# Designing a Minibinder for a Sphingobium HTH Protein

The target is an HTH cro/C1-type domain-containing protein from Sphingobium.

Target sequence: MTMLNNRDEGLSLTQTIANQTASGCKKMGLSLAQLALASAIDVERLHSIMDGKAKEITLREIAGLALGLGISPSVLLGDS

Starting binder: MRRKRSSSSRLKKILAAIVAIIVGIEIARAALGGGAAAALIKKLKKMYEEAKKELEEYKKENGDEISELAMRYIEDAEEIIQ

Backbone model:
């Protein structure tokens, strides 16, 4: 069964954050543990975020990721 | 008349602005002292109120599922900014 995700504004945002976080880690050479420290987000939560499975990603988490990755919130959210 | 707006892009723009404001407030609290921090935070709170109005408008235009997401983000922002 293939599902079309036409109602994916929240899910699209979740996937965008996952993609940008993974890309940022690769670019900066950060381990998950290093990002956890830089973002003030637990490693387990970061794992969920990067897998695109995190539910209810908070603005505090988004701000922490932006700071930890050294990218703008616009880049993190896919709104360059 | 071709008023095509991507609601996903508008949501992302509003949220990016709110996150940038939150980052600014956190930096001001951590790195600045006294009157400089207070003045900057006051300005950032004003910018937040404008962004919140934009998010409320987005909520009205886009239905229940998006409204729930927007309300959760507003609640998060209020706690951080308070």
């Amino acid at each position: 069964m293939t599902m079309l995700n036409n109602r994916d504004e929240g899910l699209s945002l979740t996937q965008t954050i996952a993609n940008q976080t993974a890309s940022g880690c690769k670019k900066m050479g950060l381990s998950l543990a290093q990002l956890a420290l830089a973002s003030a987000i637990d490693v387990e939560r970061l794992h969920s975020i990067m897998d695109g499975k995190a539910k209810e990603i908070t603005l505090r988490e988004i701000a922490g990721l932006a700071l930890g990755l050294g990218i703008s919130p616009s880049v993190l959210l896919g709104d360059s | 008349m071709r008023r095509k707006r991507s609601s996903s892009s508008r949501l992302k723009k509003i949220l990016a602005a709110i996150v940038a404001i939150i980052v600014g407030i956190e930096i001001a609290r951590a790195a600045l002292g006294g009157g400089a921090a207070a003045a900057l935070i006051k300005k950032l709170k004003k910018m937040y109120e404008e962004a919140k109005k934009e998010l409320e408008e987005y909520k009205k235009e886009n239905g229940d599922e998006i409204s729930e997401l927007a309300m959760r983000y507003i609640e998060d922002a209020e706690e951080i900014i308070q």

All structures here, and all judgments of whether a mutation helps or harms binding, are computed rather than measured.

## 1. L11R/Y73V

L11R/Y73V in the binder is expected to lower affinity relative to the starting design, and the mutant cannot be placed reliably on the target. L11, in helix 1, has no stable contact to lose. Y73, in helix 3, rests against target L59, which the shorter valine may struggle to reach.

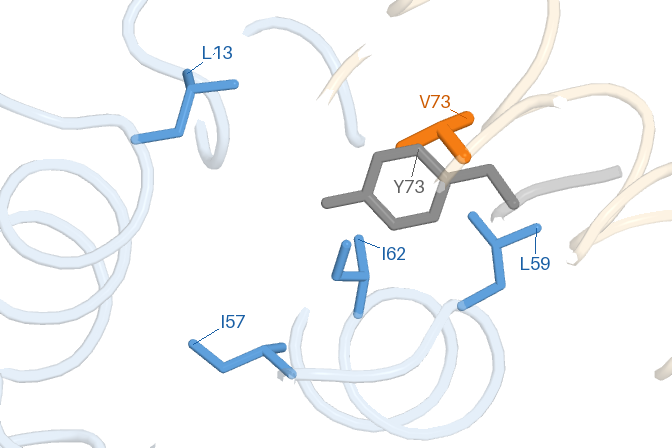
Y73V near target L13, I57, L59 and I62, with the old side chain gray, the new one orange and target residues blue. In every panel, a dashed line is a polar contact in that particular model; some don't hold up in repeat predictions, and the text doesn't count them.

## 2. R72Q/A77V

R72Q/A77V weakens predicted affinity and leaves the binding mode uncertain. In helix 3, binder R72 grazes target E56 and binder A77 grazes target L59. Glutamine removes a positive charge near an acid and valine adds bulk, but such light contacts do not settle the cause.

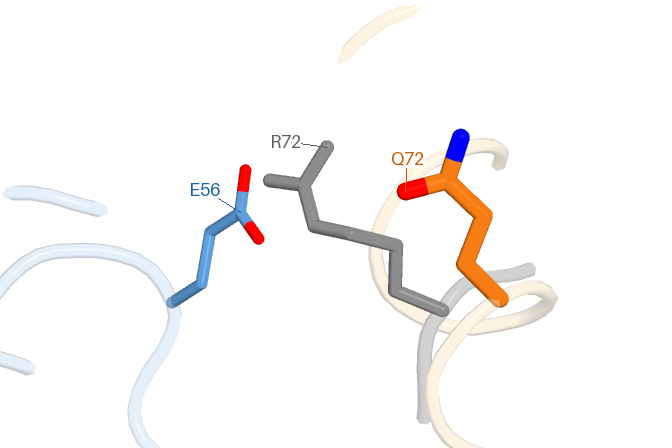
R72Q beside target E56, with the mutant overlaid on the earlier design's pose.

## 3. K12E/I80Y

Compared with the starting design, the binder carrying K12E/I80Y shows a large predicted loss of affinity, with no dependable placement. K12, in helix 1, lies against target L13 and D79, so glutamate could repel the aspartate. In helix 3, tyrosine may be too bulky where I80 meets target R60.

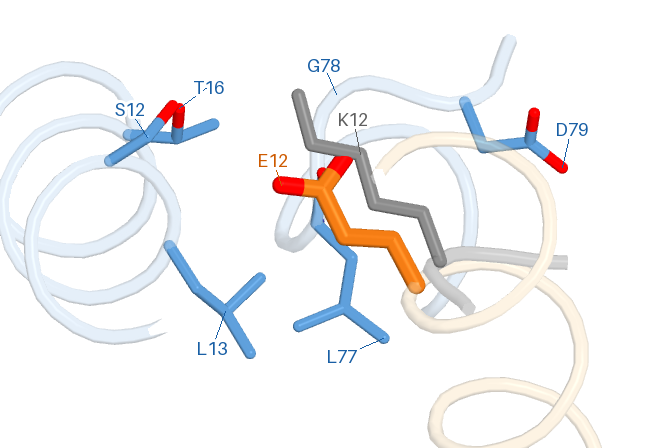
K12E overlaid on the earlier design's pose, near target S12, L13, T16, L77, G78 and D79.

## 4. E26L/D76E

Given E26L/D76E, the model expects greatly improved binding. In helix 1, E26 has no stable contact, whereas leucine brushes target R60 and A63. In helix 3, E76 keeps the aspartate's contacts with target T58 and L59 and adds a hydrogen bond to the L59 backbone. Its extra methylene plausibly brings the carboxylate within reach, though either mutation could supply the gain. Both are carried forward.

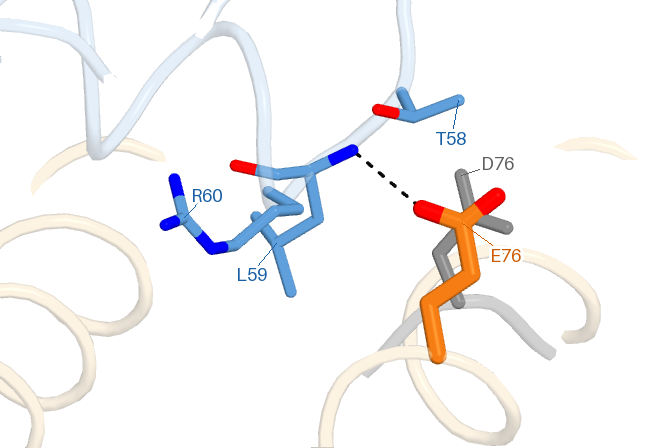
D76E with target T58, L59 and R60.

## 5. L11N/Y73I

Predicted affinity after L11N/Y73I stands far below that of the best design so far, and no trustworthy complex emerges. In that best design, binder Y73 lies against target T58 and L59 and hydrogen bonds to the I57 backbone. An isoleucine side chain cannot make this bond. Binder L11 still has no stable target contact, but asparagine, a poor helix former, might unsettle helix 1.

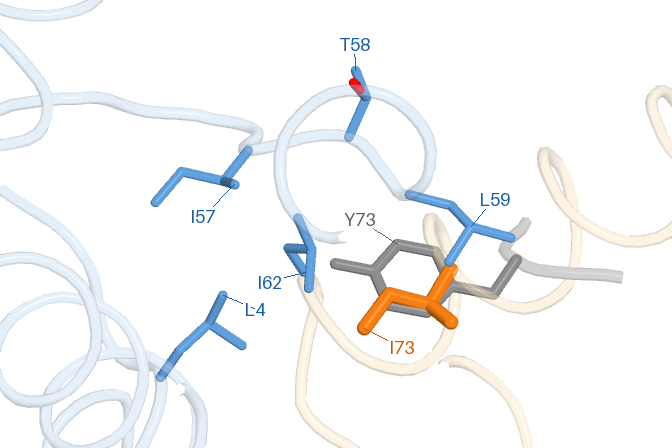
Y73I near target L4, I57, T58, L59 and I62.

## 6. S8D/E76M

After S8D/E76M, the binder is predicted to bind much more loosely, in no well-defined orientation. S8, in helix 1, has no consistent partner on the target. At binder position 76, methionine offers length but no carboxylate, so it probably forfeits the hydrogen bond to the target's L59 backbone.

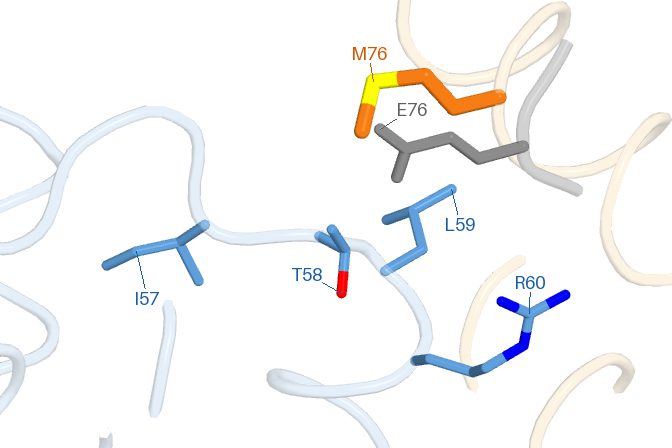
E76M near target I57, T58, L59 and R60.

## 7. E76D/A77G

E76D/A77G in the binder is expected to lower affinity sharply, and its placement is unreliable. Position 76 returns to aspartate, which lacked the bond to the target's L59 backbone in the starting design. Glycine removes the methyl group that grazes L59 and may loosen helix 3, so this is not a clean test of the reversion.

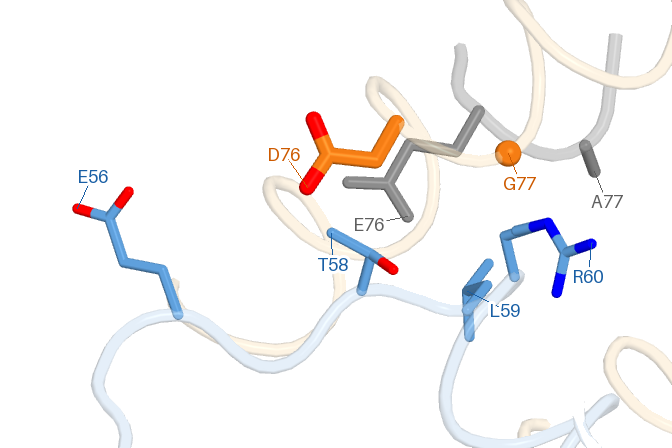
E76D/A77G near target E56, T58, L59 and R60.

## 8. V23L/E76H

V23L/E76H greatly weakens predicted affinity and yields no convincing binding mode. V23, in helix 1, sits against target A63 and L67, where leucine may need more room than is available. Histidine at binder position 76 differs from glutamate in charge and shape and may miss the L59 backbone.

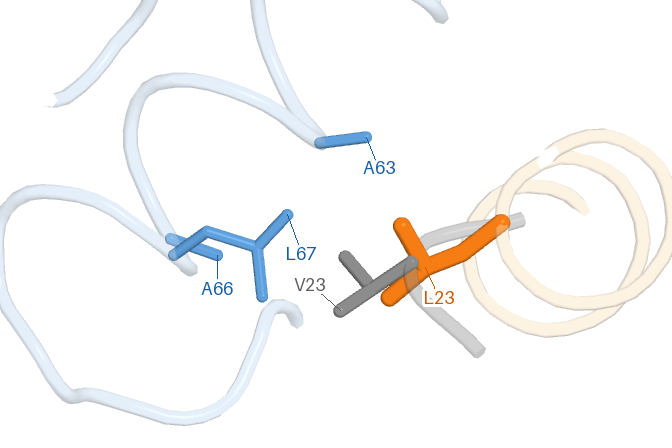
V23L near target A63, A66 and L67.

## 9. K12Q/Y73F

Compared with the best design so far, the binder carrying K12Q/Y73F shows a large predicted loss of affinity. Binder K12 lies against target L13 and D79, but neutral glutamine only skims these and target L77 and G78. Binder F73 meets target L59 and I62, yet loses the T58 contact and, having no hydroxyl, the bond to the I57 backbone. Both losses plausibly contribute.

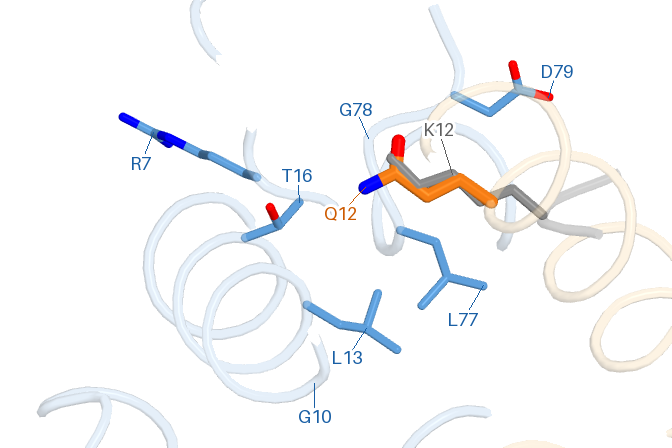
K12Q with target R7, G10, L13, T16, L77, G78 and D79.

## 10. A16Y/I18T

Given A16Y/I18T, the model expects greatly diminished binding and cannot position the binder with confidence. Both sites are in helix 1. A16 fits against target P73 and S74, where a tyrosine ring probably crowds the surface. I18 contacts target L59, and threonine offers that leucine less nonpolar surface.

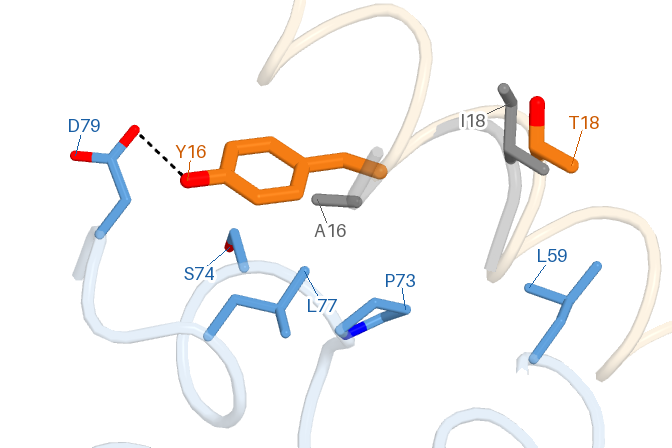
A16Y/I18T near target L59, P73, S74, L77 and D79.

## 11. K13Q/I27T

Predicted affinity after K13Q/I27T stands above that of the best design so far. Both helix 1 contacts become lighter: binder position 13 now only grazes target D79, and position 27 only grazes target L67. These contacts do not explain the gain. Both mutations are carried forward.

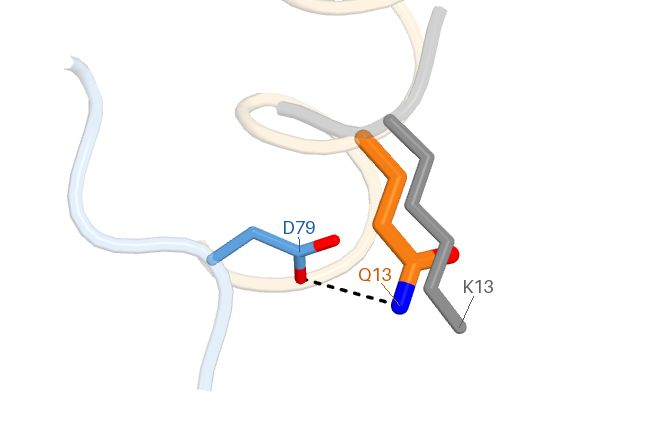
K13Q beside target D79.

## 12. S8R/V23A

After S8R/V23A, the binder is predicted to bind more tightly. Binder S8 only brushes target E9, whereas arginine lies along it and forms a salt bridge. Binder A23 keeps the contact with target L67 but gives up A63, and binder R72 loses its contact with target E56. The new charge pair is an attractive explanation, although a smaller residue at 23 may also ease the fit. Both mutations are carried forward.

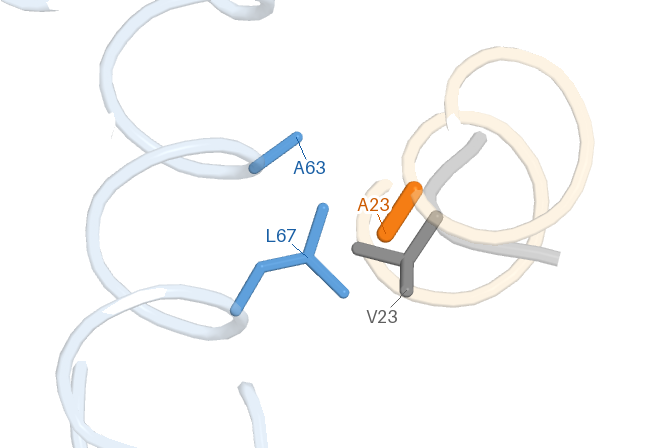
V23A with target A63 and L67.

## 13. K12L/Y73W

K12L/Y73W in the binder is expected to lower affinity. Binder K12 now hydrogen bonds to the backbone of target L77. Leucine loses that bond, although it contacts target L13 and D79. Binder W73 keeps tyrosine's bond to the target's I57 backbone and its contacts with T58, L59 and I62, and also reaches I17 and L77.

The binder shifts, however. Its R72 gains a salt bridge to target E56, while its V19 leaves target A63 and its A23 leaves target L67. The larger ring may be displacing helix 1.

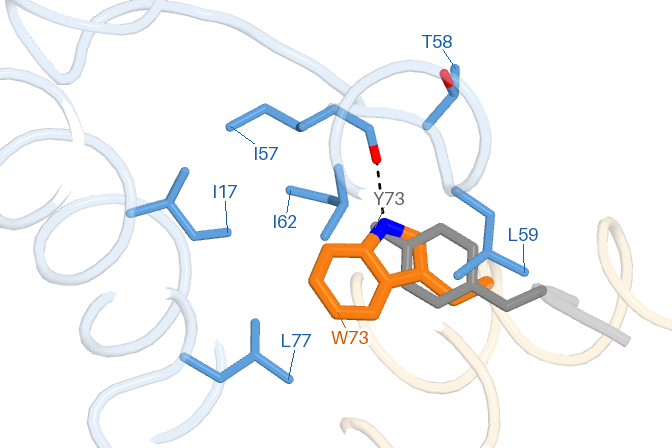
Y73W with target I17, I57, T58, L59, I62 and L77.

## 14. R2S/Y73W

R2S/Y73W greatly weakens predicted affinity. Binder position 2, in a loop, has no stable target contact before or after. W73 again keeps the bond to target I57 and adds target I17 and L77, and binder R72 again pairs with target E56. The contacts do not account for the loss, but tryptophan is common to both this design and design 13.

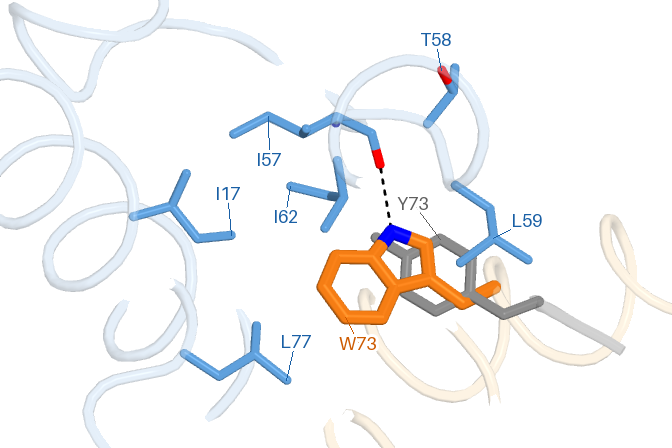
Y73W among target I17, I57, T58, L59, I62 and L77.

## 15. Q13R/Y73W

Compared with the best design so far, the binder carrying Q13R/Y73W shows a large predicted loss of affinity. Binder Q13 grazes target D79, but arginine finds no lasting partner despite its complementary charge. W73 retains tyrosine's interactions and adds target L77, while binder V19 gains target L59. Tryptophan has now fared worse alongside different mutations, which suggests that it suits the site less well than tyrosine despite touching more of the target.

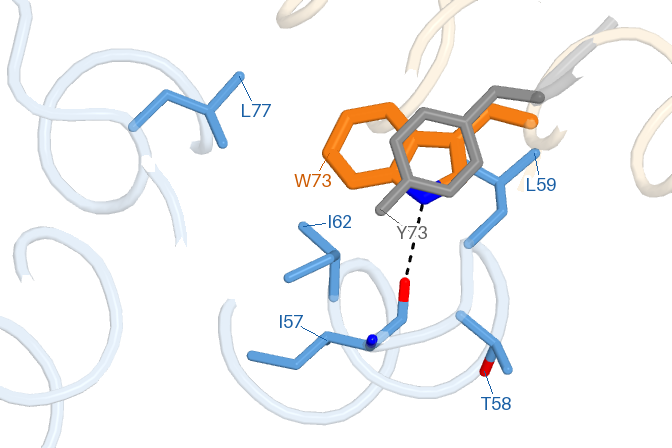
Y73W with target I57, T58, L59, I62 and L77.

## 16. I18H/A77T

Given I18H/A77T, the model expects essentially unaltered binding. Binder H18 lies against target L59 as isoleucine does, and binder T77 grazes it as alanine does. Elsewhere, binder I22 gains target A63 and binder Y73 loses target I62. Histidine's ring may offer enough surface to stand in for isoleucine. With no clear gain, neither mutation is kept.

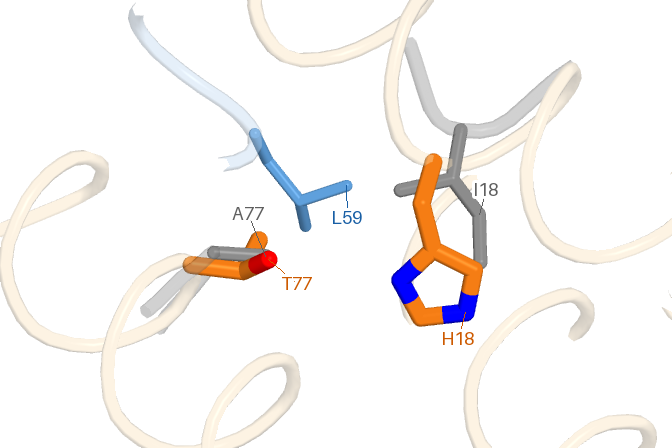
I18H/A77T beside target L59.

## 17. R8L/Y73P

Predicted affinity after R8L/Y73P stands far below that of the best design so far. Binder L8 loses the salt bridge and only brushes target E9. Binder P73 retains target L59 alone, losing T58, I62 and the bond to I57, and proline may also distort helix 3. The binder moves, and its E76 comes away from target L59. New contacts, from binder K12 and L69 to target L13 and from binder I22 to target A63, apparently do not compensate.

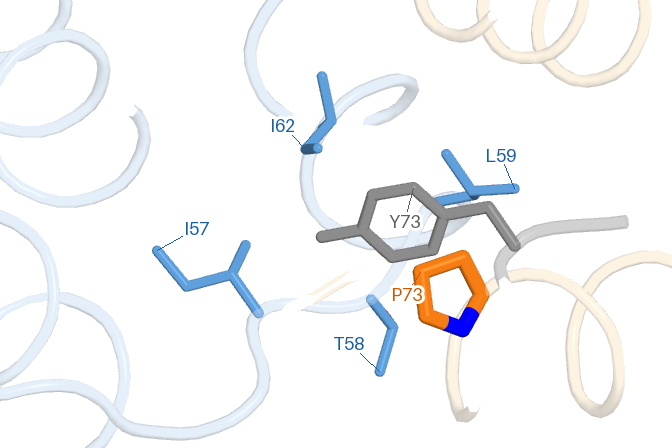
Y73P with target I57, T58, L59 and I62.

## What this target wants from a binder

The best design overall is design 12, carrying S8R/K13Q/V23A/E26L/I27T/D76E. It has a confidently modelled interface and is predicted to bind far better than the starting design.

Final binder: MRRKRSSRSRLKQILAAIVAIIAGILTARAALGGGAAAALIKKLKKMYEEAKKELEEYKKENGDEISELAMRYIEEAEEIIQ

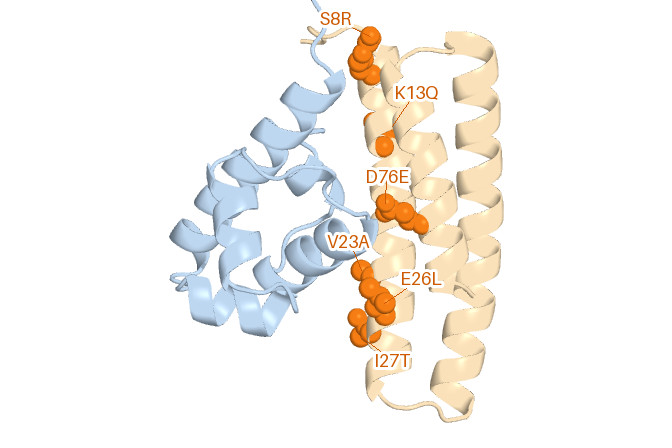
The final complex, with the target pale blue, the binder pale orange and side chains that differ from the start as orange spheres.

Because mutations came in pairs, preferences at single positions remain inferences. The predictions favor a largely nonpolar face on binder helix 1. A16 meets target P73 and S74, I18 and I22 meet L59, V19 meets I62, A63 and P73, A23 meets L67, and L26 meets R60. Small side chains appear best at 16 and 23, while 18 seems to tolerate histidine.

Near the start of that helix, the predictions favor basic and polar side chains. Binder R8 pairs with target E9, S9 hydrogen bonds to target D79, and K12 lies against D79 while bonding to the target's L77 backbone.

On helix 3, they favor tyrosine at 73 and glutamate at 76, which lie against target T58 and L59 and bond to the backbones of I57 and L59, respectively. Binder I66 and I80 add contacts with target E9 and R60.

The predictions argue against replacing binder K12, Y73 or E76, since every design that does so fares worse. They also disfavor aspartate or leucine at 8, added bulk at 16 or 23, and enlarging Y73 to tryptophan for the sake of extra contact.